The target is a bacterial DUF523 domain-containing protein.

Target sequence: MERILVSACLMGRRVRYDGGAKASADAVLAAWRREGRLVPFCPEVEGGLAVPRPAAEIERGLGGAAVLAGDARVLTADGSDVTAQFLAGARAALDAARADGVRLAVLKEGSPSCGALAVYDGTFSGRRVPGQGVTTALLERHGVRVFTEDQLDEAAAYLRALEP

Starting minibinder sequence: QRSSAERRLDEADIRFERYLLRRLRRDLREAEASASSSEEEIRFLERLIRSAERWLRRLLARRARRRAAAQ

Backbone model:
């Protein structure tokens, strides 16, 4: 049975930077939860960031691959450098995926760690640019396909292809 | 028979762990020098460093085994 790494906040855990959760009522997630497939994980908390915490963005909107390569930092709005925490959290997510043989993940869109399609541009203005978070970039480098909470039908199709 | 993609991934993983270690060690030095850092924060950084060091050793050993198997 394929296991699925999932952002803990989508499961109702209060682990977001603002202390909130983004629990999903989606029927696909509910079915997977009943099947025992879900492995909840929060890379930012596992990387040592507090809850609540200042919002963070990847500098210059360069994306998670640039952070992994040492070409970009992850900064809070007050200028604190939290790059090491994001790298450590991404490593912990990969370790969790390997422990359960995970081949797909559902991560929260818009996070500098978990964004799959877009990241904020580093100006703390609410502007997004195309790109991936740090955790997403590391997972996909290692063959774990990442979907957002808005792509659950696509994730379900991918899971069916893994389990013919 | 070993692909260049596997070799590139091995090198990328080693580079990542070395970069993570450099950043964690810097953060530890800054925390140790700061009057506002807690002992709990310092111990957490030390745990992350030990974890990254273990991973780096495993990655280097795996690369060595793969290089030997490719000869």
């Amino acid at each position: 049975m394929e296991r699925i790494l999932v952002s803990a906040c989508l499961m109702g855990r209060r682990v977001r930077y603002d202390g909130g959760a983004k629990a999903s009522a989606d029927a696909v997630l509910a079915a997977w939860r009943r099947e025992g497939r879900l492995v909840p994980f929060c890379p930012e908390v596992e990387g040592g960031l507090a809850v609540p915490r200042p919002a963070a963005e990847i500098e210059r909107g360069l994306g998670g691959a640039a952070v992994l390569a040492g070409d970009a930092r992850v900064l809070t709005a007050d200028g604190s450098d939290v790059t090491a925490q994001f790298l450590a959290g991404a490593r912990a997510a990969l370790d969790a995926a390997r422990a359960d043989g995970v081949r797909l993940a559902v991560l929260k869109e818009g996070s500098p760690s978990c964004g799959a399609l877009a990241v904020y541009d580093g100006t703390f203005s609410g502007r997004r640019v195309p790109g991936q978070g740090v955790t997403t970039a590391l997972l996909e480098r290692h063959g774990v396909r990442v979907f957002t909470e808005d792509q659950l039908d696509e994730a379900a199709a991918y899971l069916r292809a893994l389990e013919p | 028979q070993r692909s260049s993609a596997e070799r590139r991934l091995d090198e990328a993983d080693i580079r990542f762990e070395r970069y993570l270690l450099r950043r964690l060690r810097r953060d530890l030095r800054e925390a140790e020098a700061s009057a506002s850092s807690s002992e709990e924060e310092i111990r957490f950084l030390e745990r992350l460093i030990r974890s990254a060091e273990r991973w780096l050793r495993r990655l280097l050993a795996r690369r060595a085994r793969r290089r030997a198997a490719a000869q």

All structures and binding changes here come from computer prediction, with nothing measured in the lab.

## Variant 1: Asp13 and Leu20

In the binder's first helix, Asp13 forms a salt bridge with target Arg141 and a hydrogen bond with His142, while Leu20 rests on target Leu87 and Ala88. What do p.Asp13Tyr and p.Leu20Ala do together?

Prediction: The variant ranks far below the starting design and has no reliable binding pose. Losing the charge pair, the hydrophobic contact or both could be responsible.

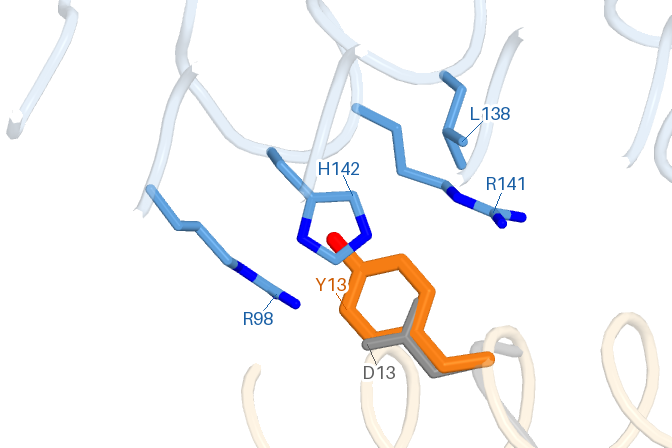
Close-up of p.Asp13Tyr, overlaid on the earlier pose near target Arg141 and His142, with the old side chain gray, the new one orange and target residues blue. The close-ups each come from a single predicted structure, whose polar contacts are dashed; some don't hold up in repeat predictions, and the text doesn't count them.

## Variant 2: Phe44

Phe44, in the binder's second helix, lies against target Gly47 and Gly48. How does the polar substitution p.Phe44Gln compare?

Prediction: Computed binding goes up, making this the best design so far. Gln44 only grazes Gly48. Two glycines offer a ring little to nestle into, so a polar side chain may suit this spot better.

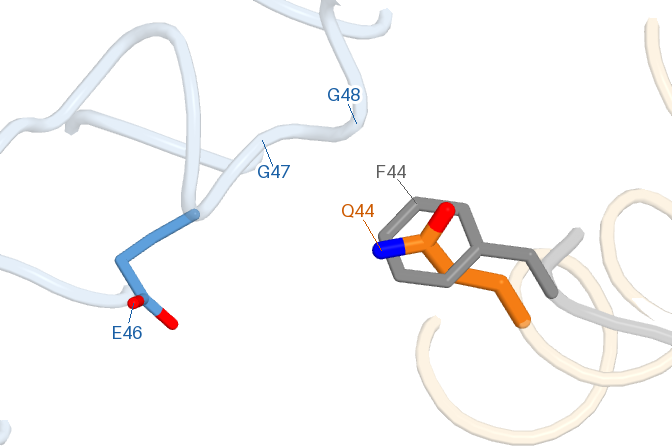
The p.Phe44Gln substitution beside target Glu46, Gly47 and Gly48.

## Variant 3: Phe16 and Arg23

On the first helix, Phe16 sits among target Leu68, Leu87, Arg91 and Leu138. Binder Arg23 pairs with target Asp81 and touches Thr83 and Ala84. What follows from p.Phe16Trp with p.Arg23Tyr?

Prediction: The pair is predicted to weaken binding sharply, leaving no dependable pose. Tryptophan may crowd the leucines, and tyrosine gives up a salt bridge, but this variant cannot separate the two.

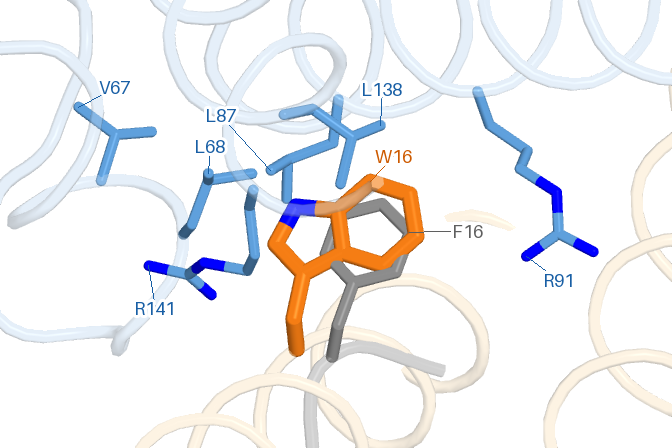
The p.Phe16Trp substitution among target Leu68, Leu87, Arg91 and Leu138.

## Variant 4: Asp27

Further along the first helix, Asp27 just brushes target Ala84 and Gln85. What is the effect of p.Asp27Ala?

Prediction: It ranks higher and is carried forward. Ala27 still skims Ala84, and removing a charge with no partner on the target may be what helps. Elsewhere, binder Asp13 trades target Arg141 for Arg98 and settles against His142, binder Leu20 reaches target Arg91, and binder Arg26 loses its salt bridge to target Asp81.

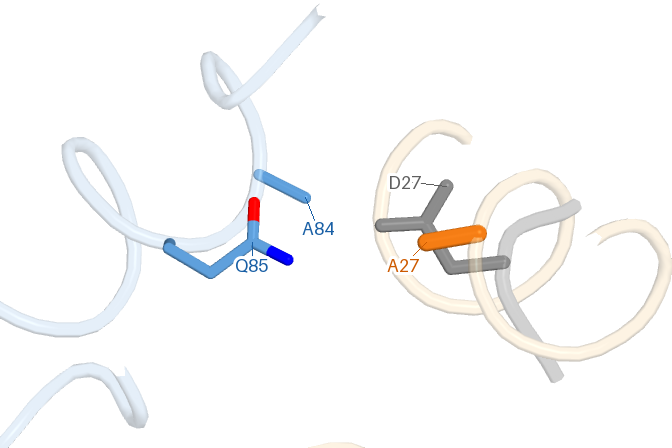
The p.Asp27Ala substitution next to target Ala84 and Gln85.

## Variant 5: Phe16 and Leu24

Binder Phe16 contacts three target leucines and Arg91, and Leu24, two turns along, leans on target Ala84. How do p.Phe16Arg and p.Leu24Ala fare?

Prediction: Computed binding falls steeply, and the binder cannot be placed with confidence. Arginine would bring positive charge into a greasy patch beside target Arg91, while alanine shortens a hydrophobic contact. Either could contribute.

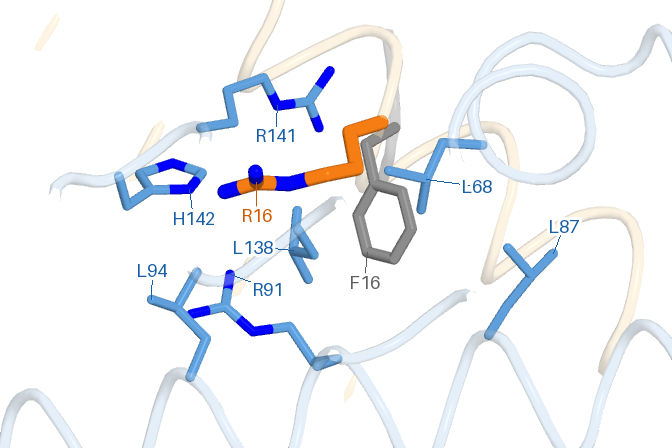
The p.Phe16Arg substitution overlaid on the earlier pose, near target Leu68, Leu87, Arg91 and Leu138.

## Variant 6: Leu9

Early in the binder's first helix, Leu9 lies against target Arg141 and His142. What happens with p.Leu9Gln?

Prediction: The variant is inferior by the score. Gln9 makes a hydrogen bond to His142, but the leucine's packing is gone, as are the packing of binder Asp13 on His142 and of binder Phe16 on target Leu138. Nonpolar contact seems to be worth more here than the new bond.

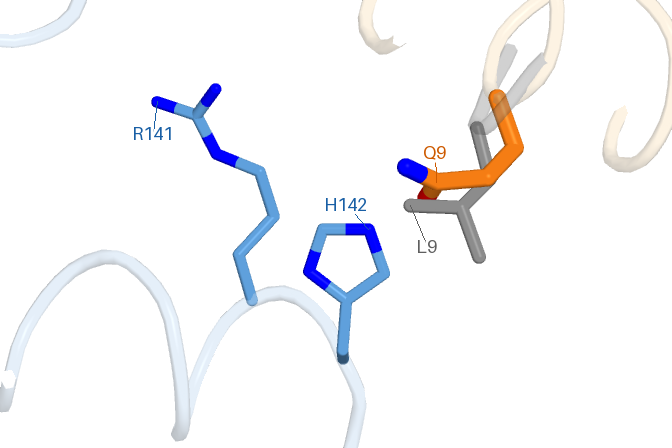
The p.Leu9Gln substitution beside target Arg141 and His142.

## Variant 7: Tyr19 and Leu20

Midway along the first helix, Tyr19 touches target Gly70 and Leu87, and Leu20 covers target Leu87, Ala88 and Arg91. What comes of combining p.Tyr19Ser and p.Leu20Trp?

Prediction: The combination ranks far lower, with no trustworthy pose. Serine removes a ring from Leu87, and tryptophan may be too large to lie against the target helix. Their separate effects are unknown.

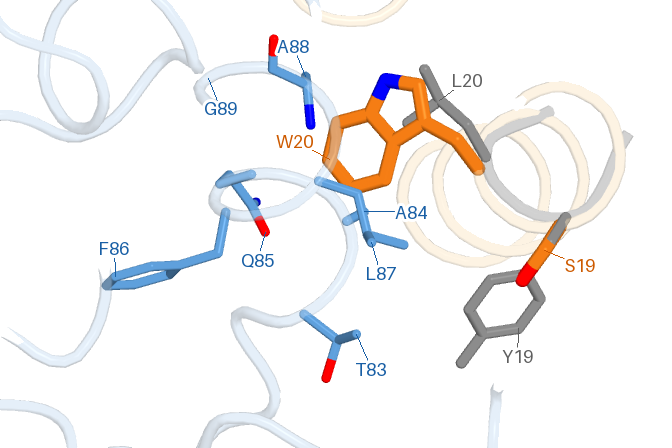
The p.Leu20Trp and p.Tyr19Ser variant overlaid on the earlier pose, along target residues Thr83 to Gly89.

## Variant 8: Tyr19

Binder Tyr19 spans target Leu87 and the loop residue Gly70. What if p.Tyr19Phe removes only its hydroxyl?

Prediction: This is predicted to weaken binding. Phe19 keeps both contacts and adds target Leu68, while binder Asp13 stops packing against target His142. The hydroxyl may suit the polar surroundings of the loop, though the contacts do not clearly explain the drop.

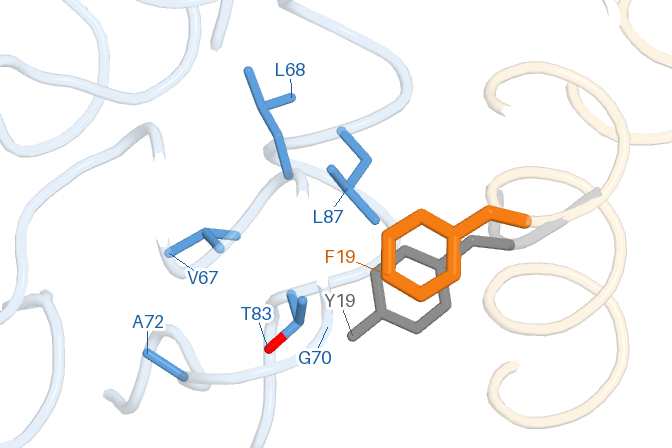
The p.Tyr19Phe substitution near target Leu68, Gly70 and Leu87.

## Variant 9: Arg23

Binder Arg23 makes a salt bridge with target Asp81 and lies over Thr83, Ala84 and Leu87. What does reversing its charge with p.Arg23Glu do?

Prediction: Computed binding is about unchanged, and the best design so far keeps its arginine. Glu23 sits near the like-charged Asp81 but pairs with target Arg73, and still touches Ala84 and Leu87. Binder Arg26 takes over the bridge to Asp81 while nearing Arg73. With both charges on offer from the target, gains and losses probably cancel.

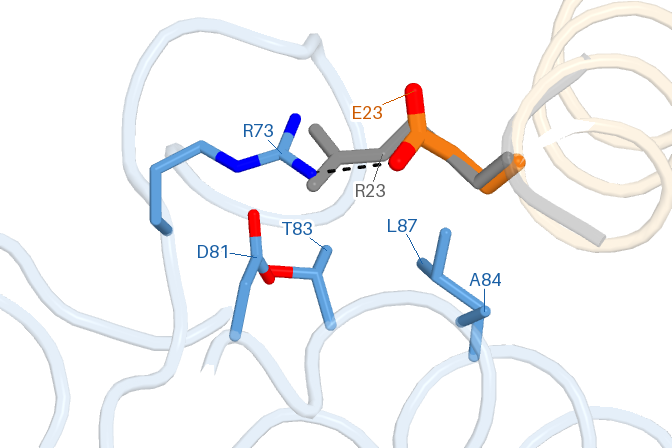
The p.Arg23Glu substitution with target Arg73, Asp81, Ala84 and Leu87.

## Variant 10: Glu17

Glu17, on the binder's first helix, forms a salt bridge with target Arg91. How does the charge reversal p.Glu17Arg turn out?

Prediction: It is far inferior by the score and yields no convincing pose. The likely reason is that attraction to Arg91 becomes repulsion, right beside the hydrophobic center of the interface.

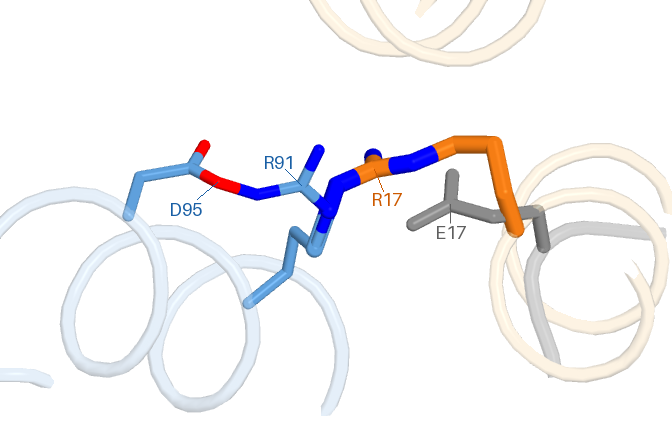
The p.Glu17Arg substitution near target Arg91 and Asp95.

## Variant 11: Arg23

Binder Arg23 still pairs with target Asp81 and contacts Thr83, Ala84 and Leu87. What does p.Arg23Tyr do on its own?

Prediction: Computed binding drops a long way, and the pose becomes uncertain. Since glutamate is tolerated, losing the arginine's salt bridge is unlikely to be the whole cause. The site may need a flexible, charged side chain and fit a rigid ring poorly. This substitution could account for variant 3, leaving the effect of p.Phe16Trp unresolved.

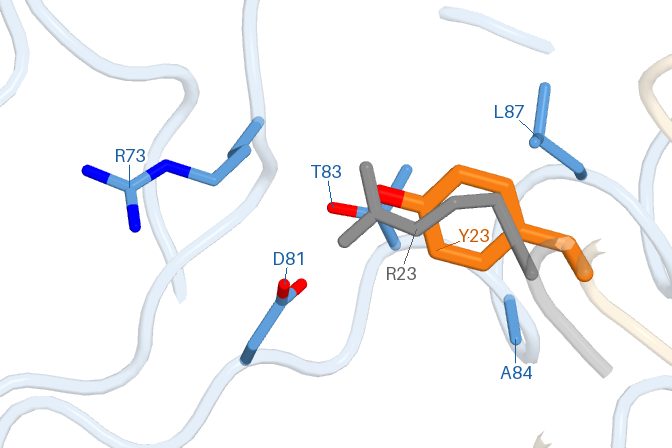
The p.Arg23Tyr substitution with target Arg73, Asp81, Thr83, Ala84 and Leu87.

## Variant 12: Glu17 and Leu24

Binder Glu17 pairs with target Arg91, and binder Leu24 rests on target Ala84. What is the result of p.Glu17Lys with p.Leu24Ile?

Prediction: The variant ranks much lower and lacks a credible pose. Lysine, like arginine, puts a positive charge opposite Arg91, which may be enough to explain the loss. The isoleucine cannot be judged separately.

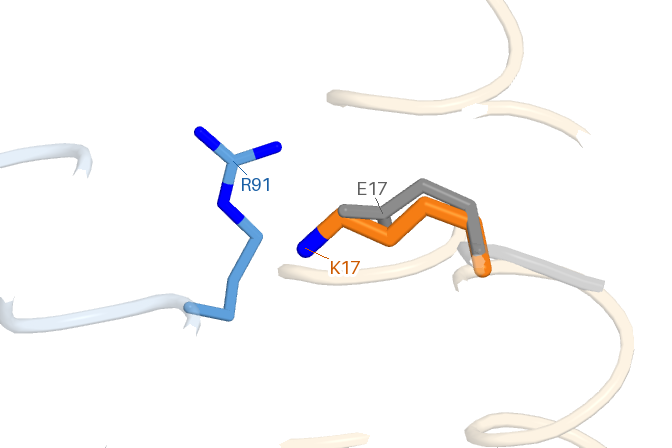
The p.Glu17Lys substitution overlaid on the earlier pose, with target Arg91.

## Variant 13: Leu24

The only steady target contact of binder Leu24 is Ala84. How does p.Leu24Glu affect the design?

Prediction: It is predicted to weaken binding greatly, and no reliable pose emerges. Glutamate would face the small, nonpolar Ala84 and Ala88, which cannot compensate for a partly buried charge. The leucine may also help hold the binder's helices together.

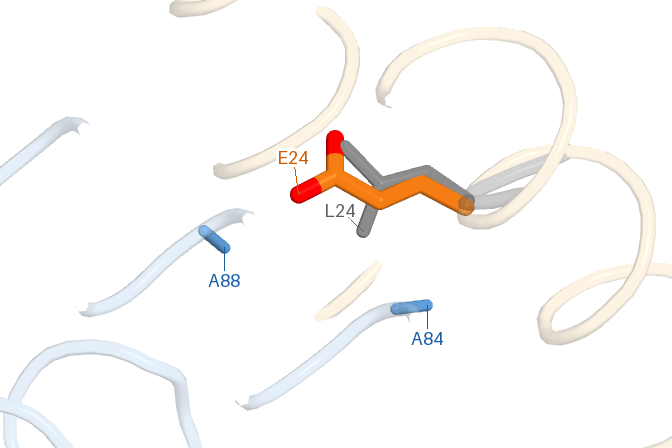
The p.Leu24Glu substitution overlaid on the earlier pose, near target Ala84 and Ala88.

## Variant 14: Arg23 and Leu59

Binder Arg23 bridges to target Asp81 and touches Thr83, Ala84 and Leu87, whereas Leu59, in the second helix, has no consistent target contact. What do p.Arg23Glu and p.Leu59Ala do together?

Prediction: The pair is superior by the score, and both substitutions are kept. Glu23 lies on Ala84 and Leu87, close to Asp81, which now pairs with binder Arg26. Binder Leu24 gains target Ala88. Binder Trp55 gains target Ala92 but loses its hydrogen bond to Asp95, and binder Asp13 loses its bridge to target Arg98.

Because p.Arg23Glu alone made little difference, p.Leu59Ala appears to tip the balance, at least alongside Glu23. Ala59 makes no steady target contact either, so it may act by letting the helices settle differently.

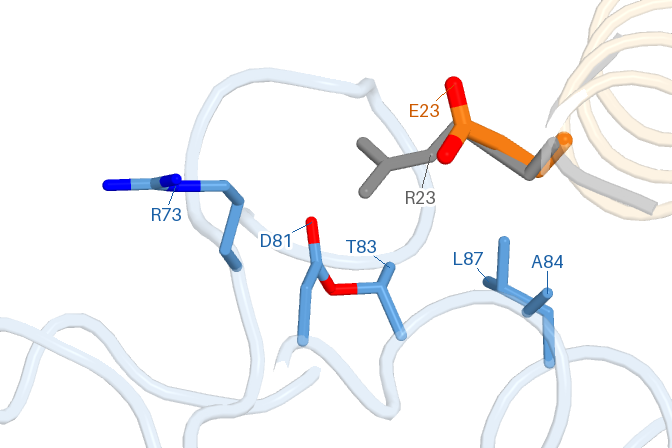
The p.Arg23Glu substitution near target Arg73, Asp81, Ala84 and Leu87.

## Variant 15: Trp55

On the binder's second helix, Trp55 lies across target Arg91, Ala92 and Asp95. How does the smaller ring of p.Trp55Tyr compare?

Prediction: Computed binding goes down. Tyr55 keeps Arg91 and Asp95 and hydrogen-bonds to the latter, but misses Ala92, and binder Leu24 loses target Ala88. Tryptophan's broader face probably covers this helix better.

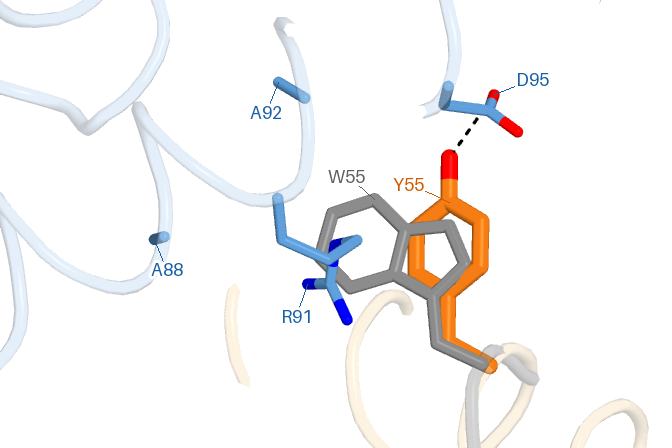
The p.Trp55Tyr substitution along target Ala88, Arg91, Ala92 and Asp95.

## Variant 16: Ala12

Ala12, on the binder's first helix, scarcely reaches target Arg141. What happens with the much larger side chain of p.Ala12Trp?

Prediction: The substitution is predicted to strengthen binding and joins the best design so far. Trp12 nestles against target Leu68, Leu138, Arg141 and His142, although binder Arg26 loses its bridge to target Asp81. The ring appears to fill unused space, extending the hydrophobic patch around binder Phe16.

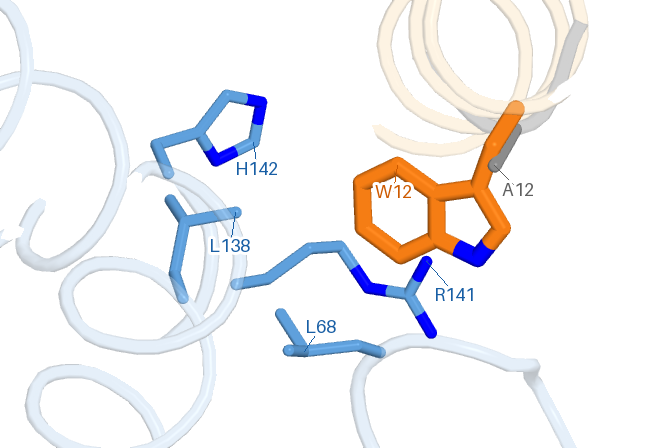
The p.Ala12Trp substitution among target Leu68, Leu138, Arg141 and His142.

## Variant 17: Ala27

Binder Ala27 makes only glancing contact with target Ala84 and Gln85. What does enlarging it with p.Ala27Leu do?

Prediction: The variant ranks lower. Leu27 packs against Ala84, and binder Tyr19, Ser51 and Trp55 gain contacts with target Leu68, Asp95 and Leu94, respectively. However, binder Leu9 loses target Arg141 and His142, and binder Trp12 also loses His142. Extra bulk at one end of the helix may lever the other end away.

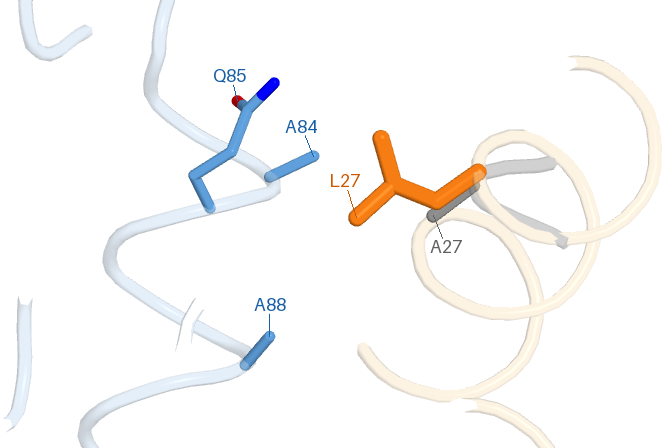
The p.Ala27Leu substitution near target Ala84, Gln85 and Ala88, with the old binder overlaid on the new pose.

## Variant 18: Trp12 and Gln44

Binder Trp12 contacts target Leu68, Leu138, Arg141 and His142, while binder Gln44 grazes target Gly48. How do p.Trp12Asp and p.Gln44Leu fare?

Prediction: Computed binding goes down sharply. Asp12 hardly reaches Arg141, and Leu44 rests on Gly48. Binder Tyr19 loses a hydrogen bond to target Arg73 and binder Leu24 loses target Ala88, while target Asp81 pairs with binder Arg26 and sits near the like-charged Glu23. Losing the tryptophan's packing is a plausible cause, though the leucine may contribute.

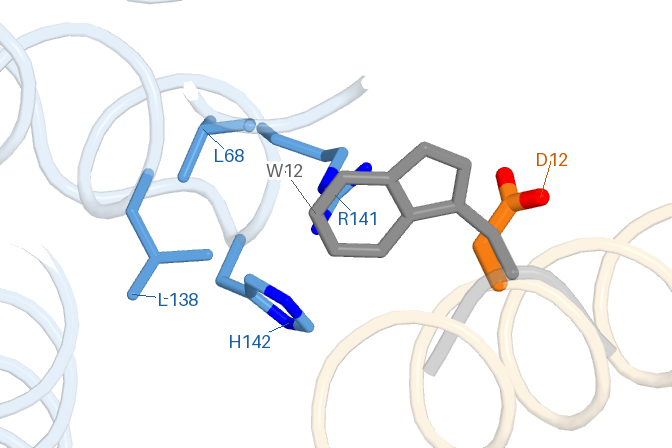
The p.Trp12Asp substitution with target Leu68, Leu138, Arg141 and His142.

## The resulting design

The best design overall is variant 16, which carries p.Ala12Trp, p.Arg23Glu, p.Asp27Ala, p.Phe44Gln and p.Leu59Ala. It ranks far above the starting design, and its interface is predicted with confidence.

Final sequence: QRSSAERRLDEWDIRFERYLLRELRRALREAEASASSSEEEIRQLERLIRSAERWLRRALARRARRRAAAQ

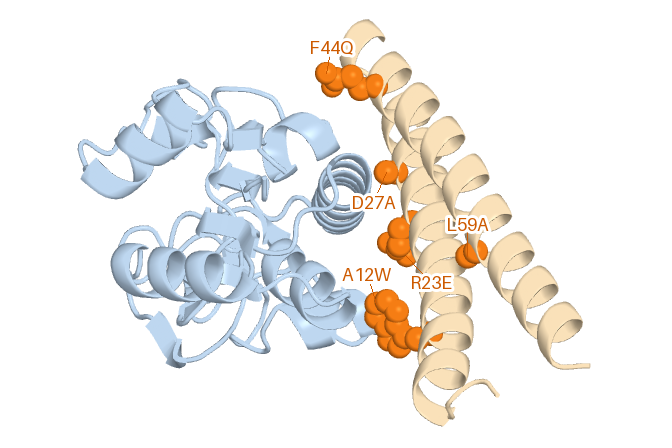
The whole final complex, with the target pale blue, the binder pale orange and side chains that differ from the start as orange spheres.

## What this target wants

The predictions favor a hydrophobic stripe along the binder's first helix. Leu9 and Trp12 cover target Arg141 and His142, Trp12 and Phe16 share target Leu68 and Leu138, and Phe16, Tyr19, Leu20 and Leu24 follow the target helix around Leu87 and Ala88. Positions 16 and 20 change only in paired substitutions, so their ideal size is less certain. On the second helix, Leu48 meets target Gly47 and Ala88, and position 55 favors tryptophan over tyrosine against target Arg91, Ala92 and Asp95.

Polar groups flank this stripe. The predictions favor an acid at binder position 17, facing target Arg91, and tyrosine at 19, whose hydroxyl bonds to target Arg73 in the final model. Position 23 accepts arginine or glutamate, the latter also pairing with Arg73. Binder Asp13 bonds to target His142, and binder Arg58 pairs with target Asp95. At the margins, alanine is favored at 27, glutamine over phenylalanine at 44, and alanine at 59 in the company of Glu23.

The changes to avoid, by these predictions, are a positive charge at binder position 17, an acid at 24, a tyrosine ring at 23, extra bulk at 27, and giving up packing at 9 or 55 for a hydrogen bond.